# Mutating a minibinder against a Hymenobacter POTRA domain protein

This site on a POTRA domain-containing protein from Hymenobacter mixes nonpolar side chains with basic residues and accessible strand backbone. A binder has to cover the greasy surface while finding partners for the polar groups it takes away from water. Nothing was tested in an assay: all structures and effects on binding are a model's predictions.

Target sequence: MPAPWAAAPGTPRIGRISWRGNAVVPTARLNEVLGLRPGDAYDSLAVEKRLSYDPARPDITSLYMDHGYLYFQVAPVAKRQADGTVDLAFTVTEGRMARLRHVFITGNLDASAKAALLKRLPLRTGDDFSRAKLMEANRLLAQQNRFDPKRIGINPQPVWRPTETTDLVDIELVLVPKA

Starting binder: MARKKSEKERAYMALFGIMLDQIAEIAKKKGLTPEELRKKFKEIFRKNKDKTASELFEILLKQI

Structure prediction before any mutation:
């Protein structure tokens, strides 16, 4: 019997959950992080949130974008079945891995100051692209108390290599002095 | 083979969460959700395909 706080009668339930296109992240791991299960109440907004960046917990995007997959995309399709359940089919586009090439600073600083800052960042040529490490770099730059933290620019500049299996990406970091 | 146009957009959107953290207080004061801001940013990108991600973000800031 449903509890009084359960979803209202007639609210559809999630039926089958399926994934397609994931080669580097196993389906079991995707289901674990998704955190939605067959039998749960279906809510399209809840599904959308589970597929979006979440600073408080690991999310589907972090499984890829923290580990080189700059171009990652996931698309949900919800399909109502004859039994009244909603099946969720997720299509993953992993894209090529990207590795860092040039990391450089643009701003009103001399070359030695830029070099000193770059050495302190967790961003090295040859590293896999990582959203998490870029977020750490952003935090470190904001702590300098010399730059406007709302105007730190992070500009990915992908280098297309059609004959290679990995892309390279240059990262421009734009620094604006505090007023 | 030519690069798919959508890959540039996906690369810029991969970093959008960092930009949201930078303006979280401004967005809260103006009653704008992350979803509304993401939609506005995509629209700005599509109208300004020659701009860097940080230039597009500055345009977004002027509009909100």
């Amino acid at each position: 019997m449903p509890a009084p706080w359960a979803a209202a009668p007639g609210t559809p339930r999630i039926g089958r959950i399926s994934w397609r296109g994931n080669a580097v992240v196993p389906t079991a791991r995707l289901n674990e992080v998704l955190g939605l299960r067959p039998g749960d109440a279906y809510d399209s907004l809840a599904v959308e949130k589970r597929l979006s960046y979440d600073p408080a917990r690991p999310d589907i995007t972090s499984l890829y974008m923290d580990h080189g997959y700059l171009y990652f995309q996931v698309a949900p399709v919800a399909k109502r079945q004859a039994d009244g359940t909603v099946d969720l089919a997720f299509t993953v586009t992993e894209g090529r891995m990207a590795r860092l090439r040039h990391v450089f600073i643009t701003g009103n600083l001399d070359a030695s100051a830029k070099a000193a800052l770059l050495k302190r960042l967790p961003l090295r040529t040859g590293d896999d692209f990582s959203r998490a490490k870029l977020m750490e770099a952003n935090r470190l730059l904001a702590q300098q108390n010399r730059f406007d933290p709302k105007r730190i620019g992070i500009n990915p500049q992908p280098v297309w290599r059609p004959t290679e299996t990995t892309d390279l990406v240059d990262i421009e970091l734009v620094l604006v002095p505090k007023a | 083979m030519a690069r798919k146009k959508s890959e540039k957009e996906r690369a810029y959107m991969a970093l959008f969460g960092i930009m949201l953290d930078q303006i979280a207080e401004i967005a809260k004061k103006k009653g704008l959700t992350p979803e509304e801001l993401r939609k506005k940013f995509k629209e700005i990108f599509r109208k300004n395909k020659d701009k860097t991600a940080s230039e597009l973000f500055e345009i977004l800031l002027k509009q909100i």

The 64-residue binder laid its first helix across the target's nonpolar patch, while its third helix met the stretch from target Arg151 to Asn155. Each variant was compared with its parent, the best design up to that point.

## A14Q and L15R

In the first helix, binder Ala14 touched target Met65, and binder Leu15 nestled among target Phe129, Leu134, Ile154 and Pro156. The double mutant was predicted to bind much worse and could not be placed reliably on the target. Burying a charge in Leu15's greasy surroundings was probably costly, although the larger, polar Gln14 may have contributed.

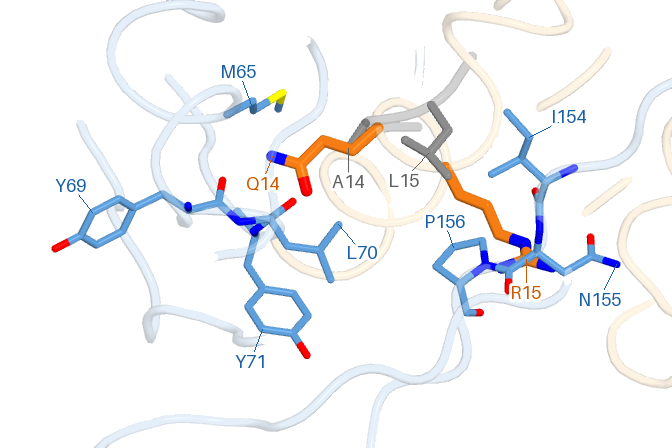
A14Q and L15R laid onto the parent's pose near target Met65, Ile154 and Pro156, with old side chains gray, new ones orange and target residues blue. The close-ups each come from a single predicted structure, whose polar contacts are dashed; the text counts only contacts that most of the models share.

## E7H

Binder Glu7, early in the first helix, rested against target Tyr71. Histidine there was predicted to bind worse. It touched target Tyr71 and Trp160, but binder Arg10 lost its hydrogen bond to the Tyr71 backbone and binder Ala11 slipped off that residue. The ring may have unsettled its neighbours.

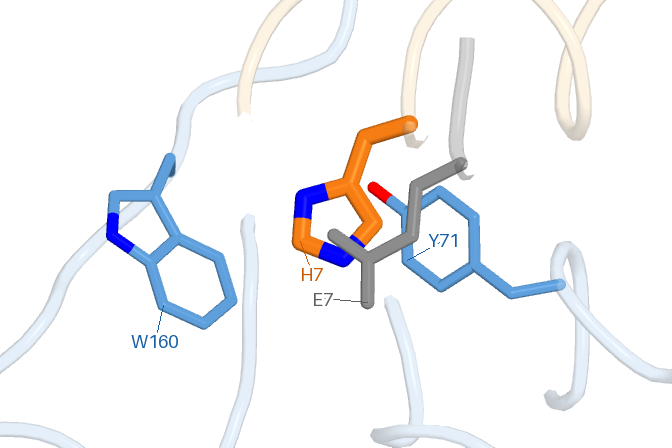
E7H with target Tyr71 and Trp160.

## E58K

Binder Glu58, in the third helix, formed a salt bridge with target Arg151. With lysine, predicted binding was far worse, and no dependable pose emerged. The reversal presumably turned attraction into repulsion.

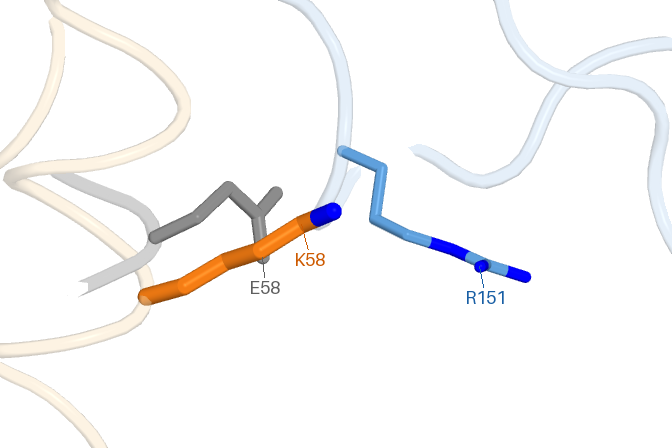
E58K with target Arg151.

## E35D and E58Q

Binder Glu35, in the second helix, had no consistent target contact, while Glu58 paired with target Arg151. This variant was predicted to bind worse. Gln58 traded the salt bridge for a hydrogen bond to the backbone of target Lys150, and Asp35 sat near the like-charged target Glu48. Either change could have hurt, though the lost bridge fitted the E58K result.

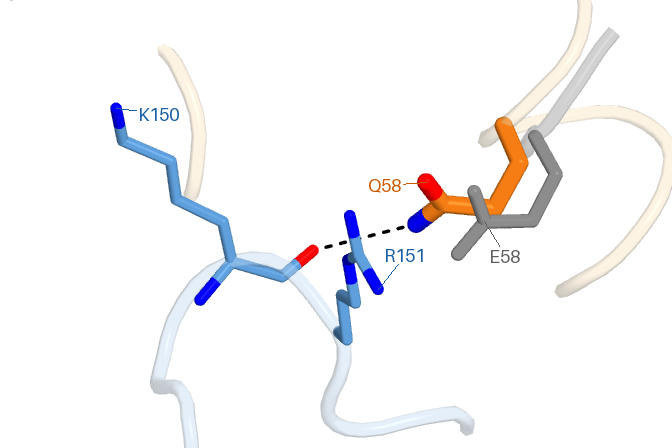
E58Q with target Lys150 and Arg151.

## A53H

At the start of the third helix, binder Ala53 hydrogen-bonded through its backbone to target Asn155. The histidine variant was predicted to bind better and became the parent. His53 kept that bond and added one from its side chain to the backbone of target Ile154. It probably helped by satisfying a strand's polar group, which a methyl cannot do.

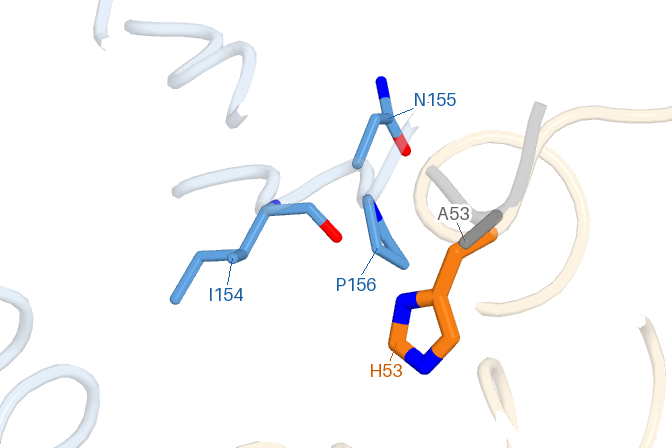
A53H with target Ile154, Asn155 and Pro156.

## G17P

Binder Gly17, midway along the first helix, only grazed target Tyr53 and Met135. Proline improved predicted binding and was carried forward. Its ring lay against target Tyr53 and Arg131. Proline usually strains the middle of a helix, but here the added contact surface apparently outweighed that cost.

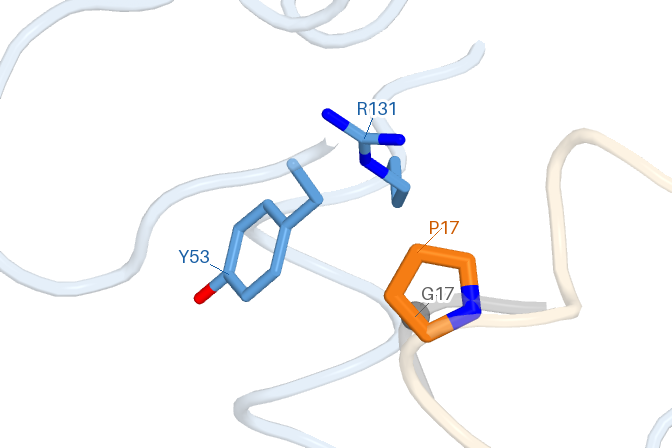
G17P with target Tyr53 and Arg131.

## E7K

In this parent, binder Glu7 touched target Tyr71 and lay close to the like-charged target Asp167. Lysine was predicted to bind about as well and was not kept. It formed a salt bridge with Asp167 and touched Tyr71 and target Trp160. Lost contacts, from binder Ala11 to Tyr71 and binder Leu15 to target Ile154, may have offset the gain.

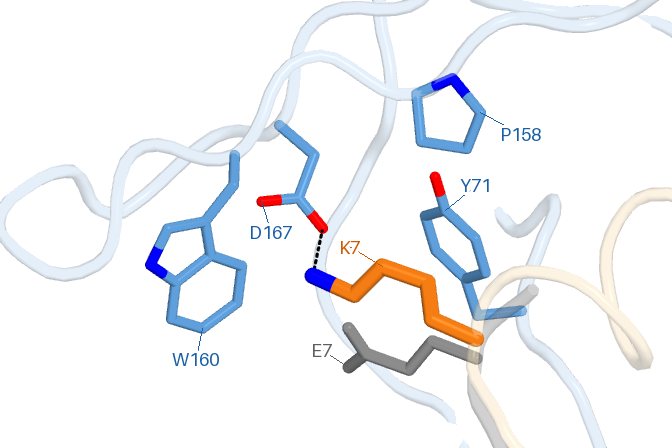
E7K with target Tyr71, Trp160 and Asp167.

## K5M and D21E

Binder Lys5, in the N-terminal loop, had no lasting target contact, and Asp21, in the first helix, merely brushed target Met135 and Arg139. The pair was predicted to bind better, and both mutations entered the parent.

Glu21, longer by a methylene, formed a salt bridge with Arg139. Met5 lay against target Gln73 and hydrogen-bonded to it through the binder backbone. Binder Arg3 also gained a backbone bond to Gln73, Ala2 reached target Ala75, and Glu7 paired with target Arg96. Better charge pairing and a resettled loop were both plausible causes, and neither mutation was tested alone.

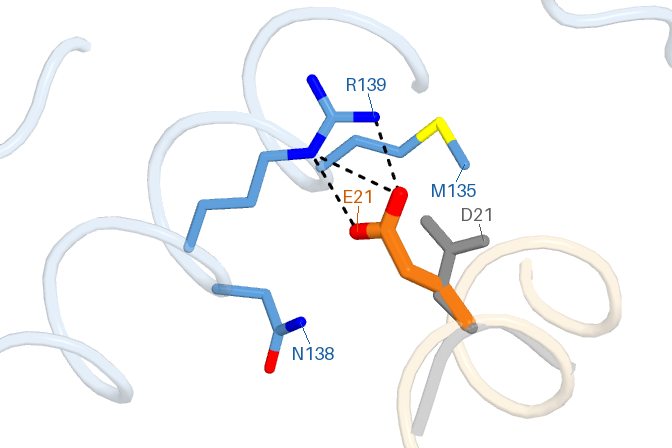
D21E with target Met135, Asn138 and Arg139.

## H53I and E58Q

Binder His53 bonded to target Ile154 and Asn155, and Glu58 to target Arg151. Replacing both gave much worse predicted binding. Ile53 touched Asn155 and kept the backbone bond to it, but lost the bond to Ile154. Gln58 again exchanged its salt bridge for the target's Lys150 backbone. Weakening both polar anchors of the third helix probably explained the drop.

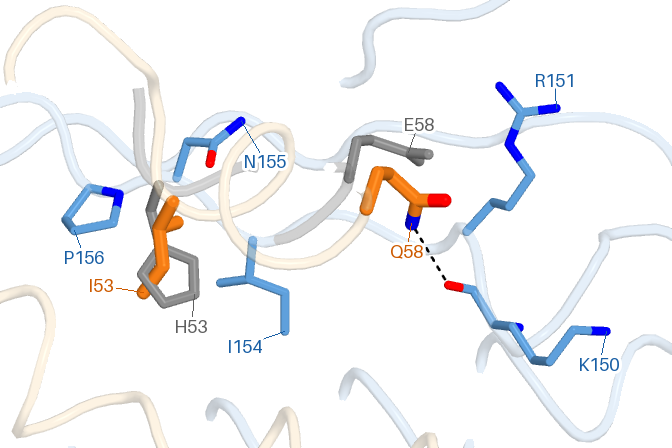
H53I and E58Q with target Lys150, Arg151, Ile154 and Asn155.

## L61M

Binder Leu61, late in the third helix, skimmed target Lys150 and Arg151. Methionine left predicted binding essentially unchanged, and the parent stayed. Met61 made no persistent target contact, suggesting a peripheral position.

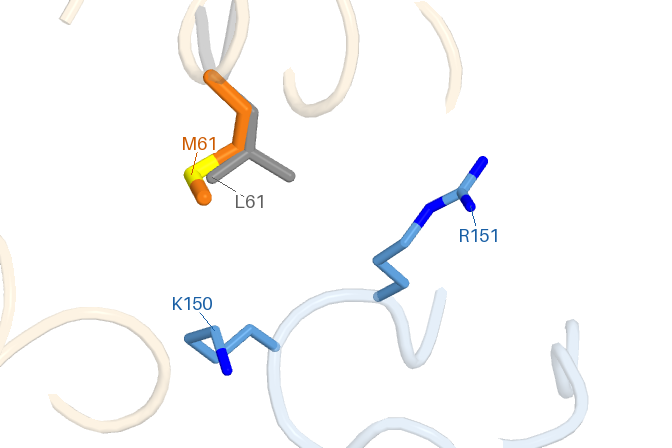
L61M with target Lys150 and Arg151.

## Q22V and S54Q

Binder Gln22, in the first helix, hydrogen-bonded to target Asn138 and the backbone of target Ile152. Binder Ser54, in the third, sat against target Gly153 and bonded to target Asn155 through backbone and side chain. The variant was predicted to bind far worse.

Val22 touched only target Lys150. Gln54 reached target Val174 and the backbone of target Arg151, but lost the side-chain bond to Asn155. The new contacts apparently could not replace the old, though the two mutations' effects were not separable.

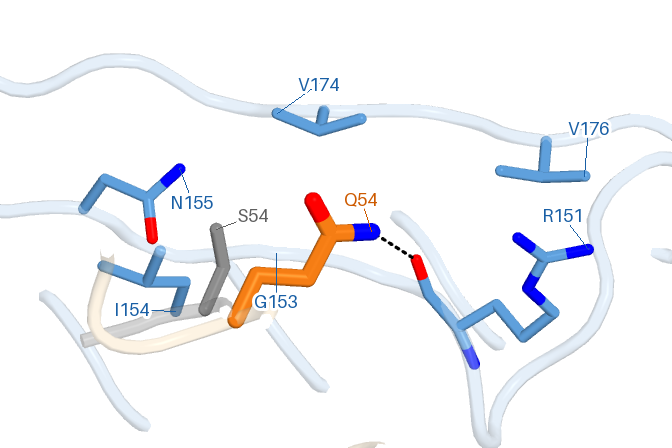
S54Q with target Arg151, Gly153, Asn155 and Val174.

## A2Q

Binder Ala2, near the N-terminus, touched target Ala75. Predicted binding was about the same with glutamine, which was not adopted. Gln2 made only glancing contact with target Gln73, so the Ala75 contact seemed dispensable.

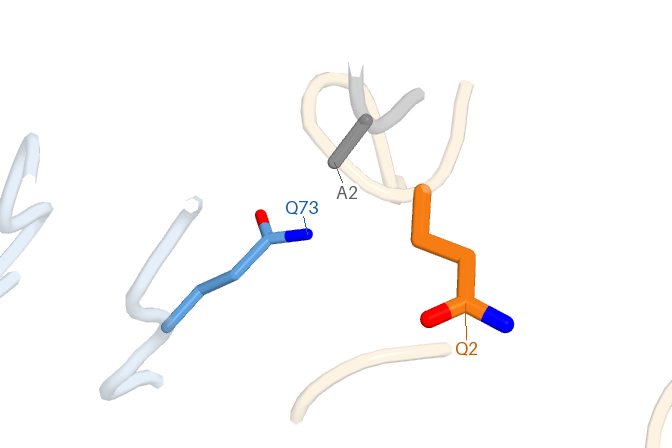
A2Q near target Gln73, with the old binder laid onto the new pose.

## Q22M

Binder Gln22 held its hydrogen bonds to target Asn138 and Ile152. The methionine variant was predicted to bind comparably and did not displace the parent. Met22 lay against target Asn138, Lys150 and Ile152 without those bonds. Packing by a long side chain could apparently substitute for them, something the short valine may have been unable to do.

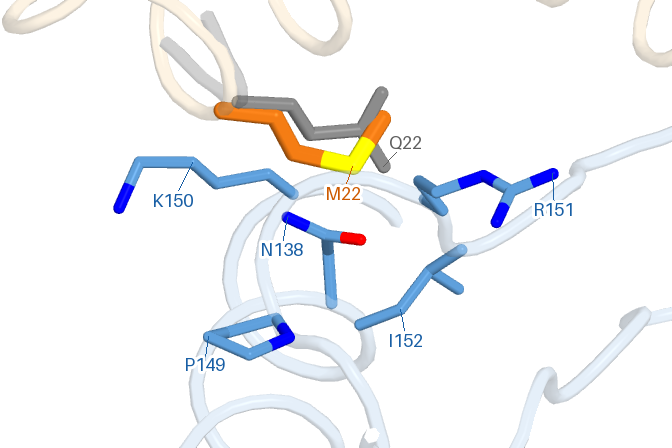
Q22M with target Asn138, Lys150 and Ile152.

## R10V and F57R

Binder Arg10, in the first helix, touched target Tyr71 and Gln73 and bonded to the Tyr71 backbone. Binder Phe57, in the third, leaned on target Lys150. Together the mutations made little difference to predicted binding, and neither was retained. Val10 kept the packing without the bond, while Arg57 hydrogen-bonded to the target backbone from Lys150 to Ile152. Gains and losses may have cancelled, or both may have been small.

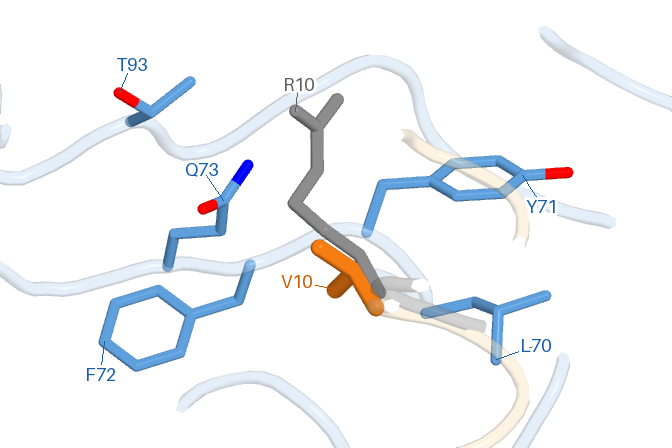
R10V with target Tyr71, Phe72 and Gln73.

## R10S

Binder Arg10, with its contacts to target Tyr71 and Gln73, was next replaced alone. Serine was predicted to bind much like the parent, which remained in place. Ser10 still touched Tyr71 and bonded to its backbone, suggesting that arginine's length and charge were unnecessary.

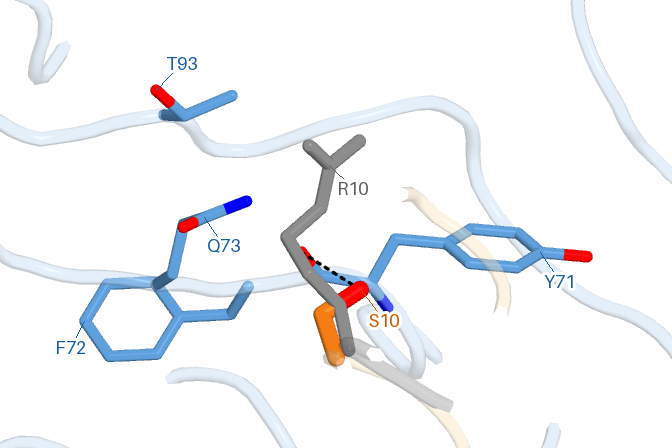
R10S with target Tyr71, Phe72 and Gln73.

## S54G

Binder Ser54 fitted against target Gly153 and offered its hydroxyl to target Asn155. Removing the side chain made predicted binding much worse. Gly54 retained only the backbone bond to Asn155. Glycine may also have loosened the helix, but the missing side-chain bond was shared with Gln54, pointing to a role for the hydroxyl.

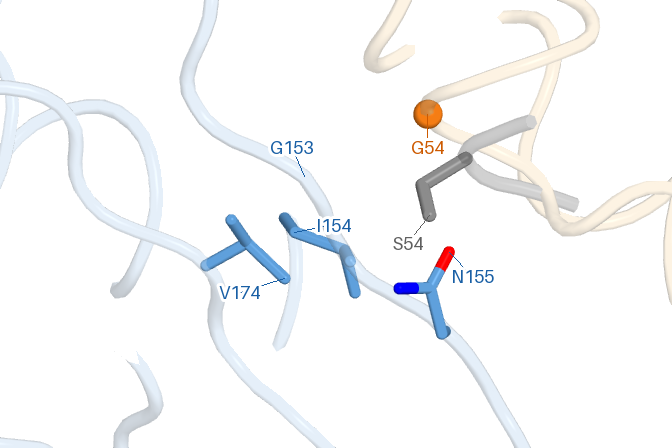
S54G with target Gly153, Ile154 and Asn155.

## A11L

Binder Ala11, in the first helix, sat against target Leu70 and Tyr71. The leucine variant was predicted to bind worse. Leu11 kept Leu70 and reached target Pro156 and Pro158 but left Tyr71, while binder Arg3 and Met5 lost contacts with target Gln73. The extra bulk may have shifted this end of the binder.

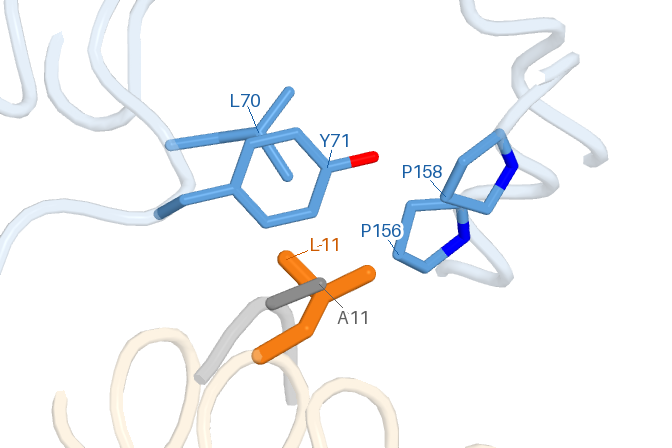
A11L with target Leu70, Tyr71, Pro156 and Pro158.

## E7A and E21R

Binder Glu7 touched target Tyr71 and by now formed salt bridges with target Arg96 and Arg161, while binder Glu21 paired with target Arg139. Predicted binding was worse with these mutations. Ala7 kept only the Tyr71 contact. Arg21 hydrogen-bonded to target Asn138 but placed a positive charge beside Arg139. Lost charge pairing was the likely cause, with each mutation's share unknown.

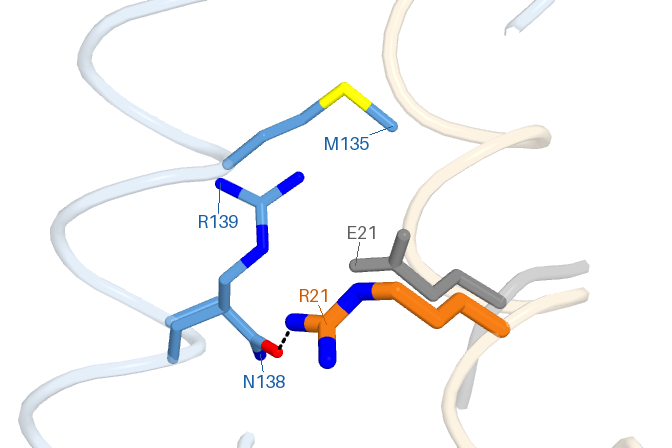
E21R with target Met135, Asn138 and Arg139.

## The resulting design

The best design carried K5M, G17P, D21E and A53H. It was predicted to bind far better than the starting binder, with a confidently modelled interface.

Final binder: MARKMSEKERAYMALFPIMLEQIAEIAKKKGLTPEELRKKFKEIFRKNKDKTHSELFEILLKQI

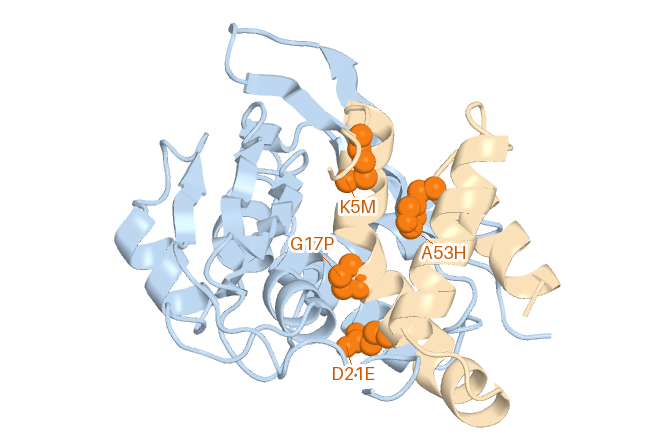
The final complex, with the target pale blue, the binder pale orange and side chains that differ from the start as orange spheres.

## What this target wants from a binder

The predictions favor a nonpolar face on the first helix. Binder Leu15 and Ile18 covered the patch around target Phe129, Leu134, Met135 and Ile154, although Ile18 was never varied. Small residues suited binder positions 11 and 14, and proline at 17 added contact with target Tyr53 and Arg131.

Along the target's strand, the predictions favor precise hydrogen bonding: histidine at binder position 53 for the Ile154 backbone and serine at 54 for Asn155. They also favor glutamate at binder position 58, facing target Arg151, and probably at 21, facing target Arg139. Glu21 and Met5 were supported only as a pair.

Binder positions 2, 10 and 61 tolerated the substitutions tried. Position 22 accepted glutamine or methionine, and position 7 accepted glutamate or lysine but fared worse with histidine.

The predictions argue against charged or polar residues in the nonpolar core, extra bulk at binder position 11, loss of the serine at 54, and positive charges facing target Arg151 or Arg139.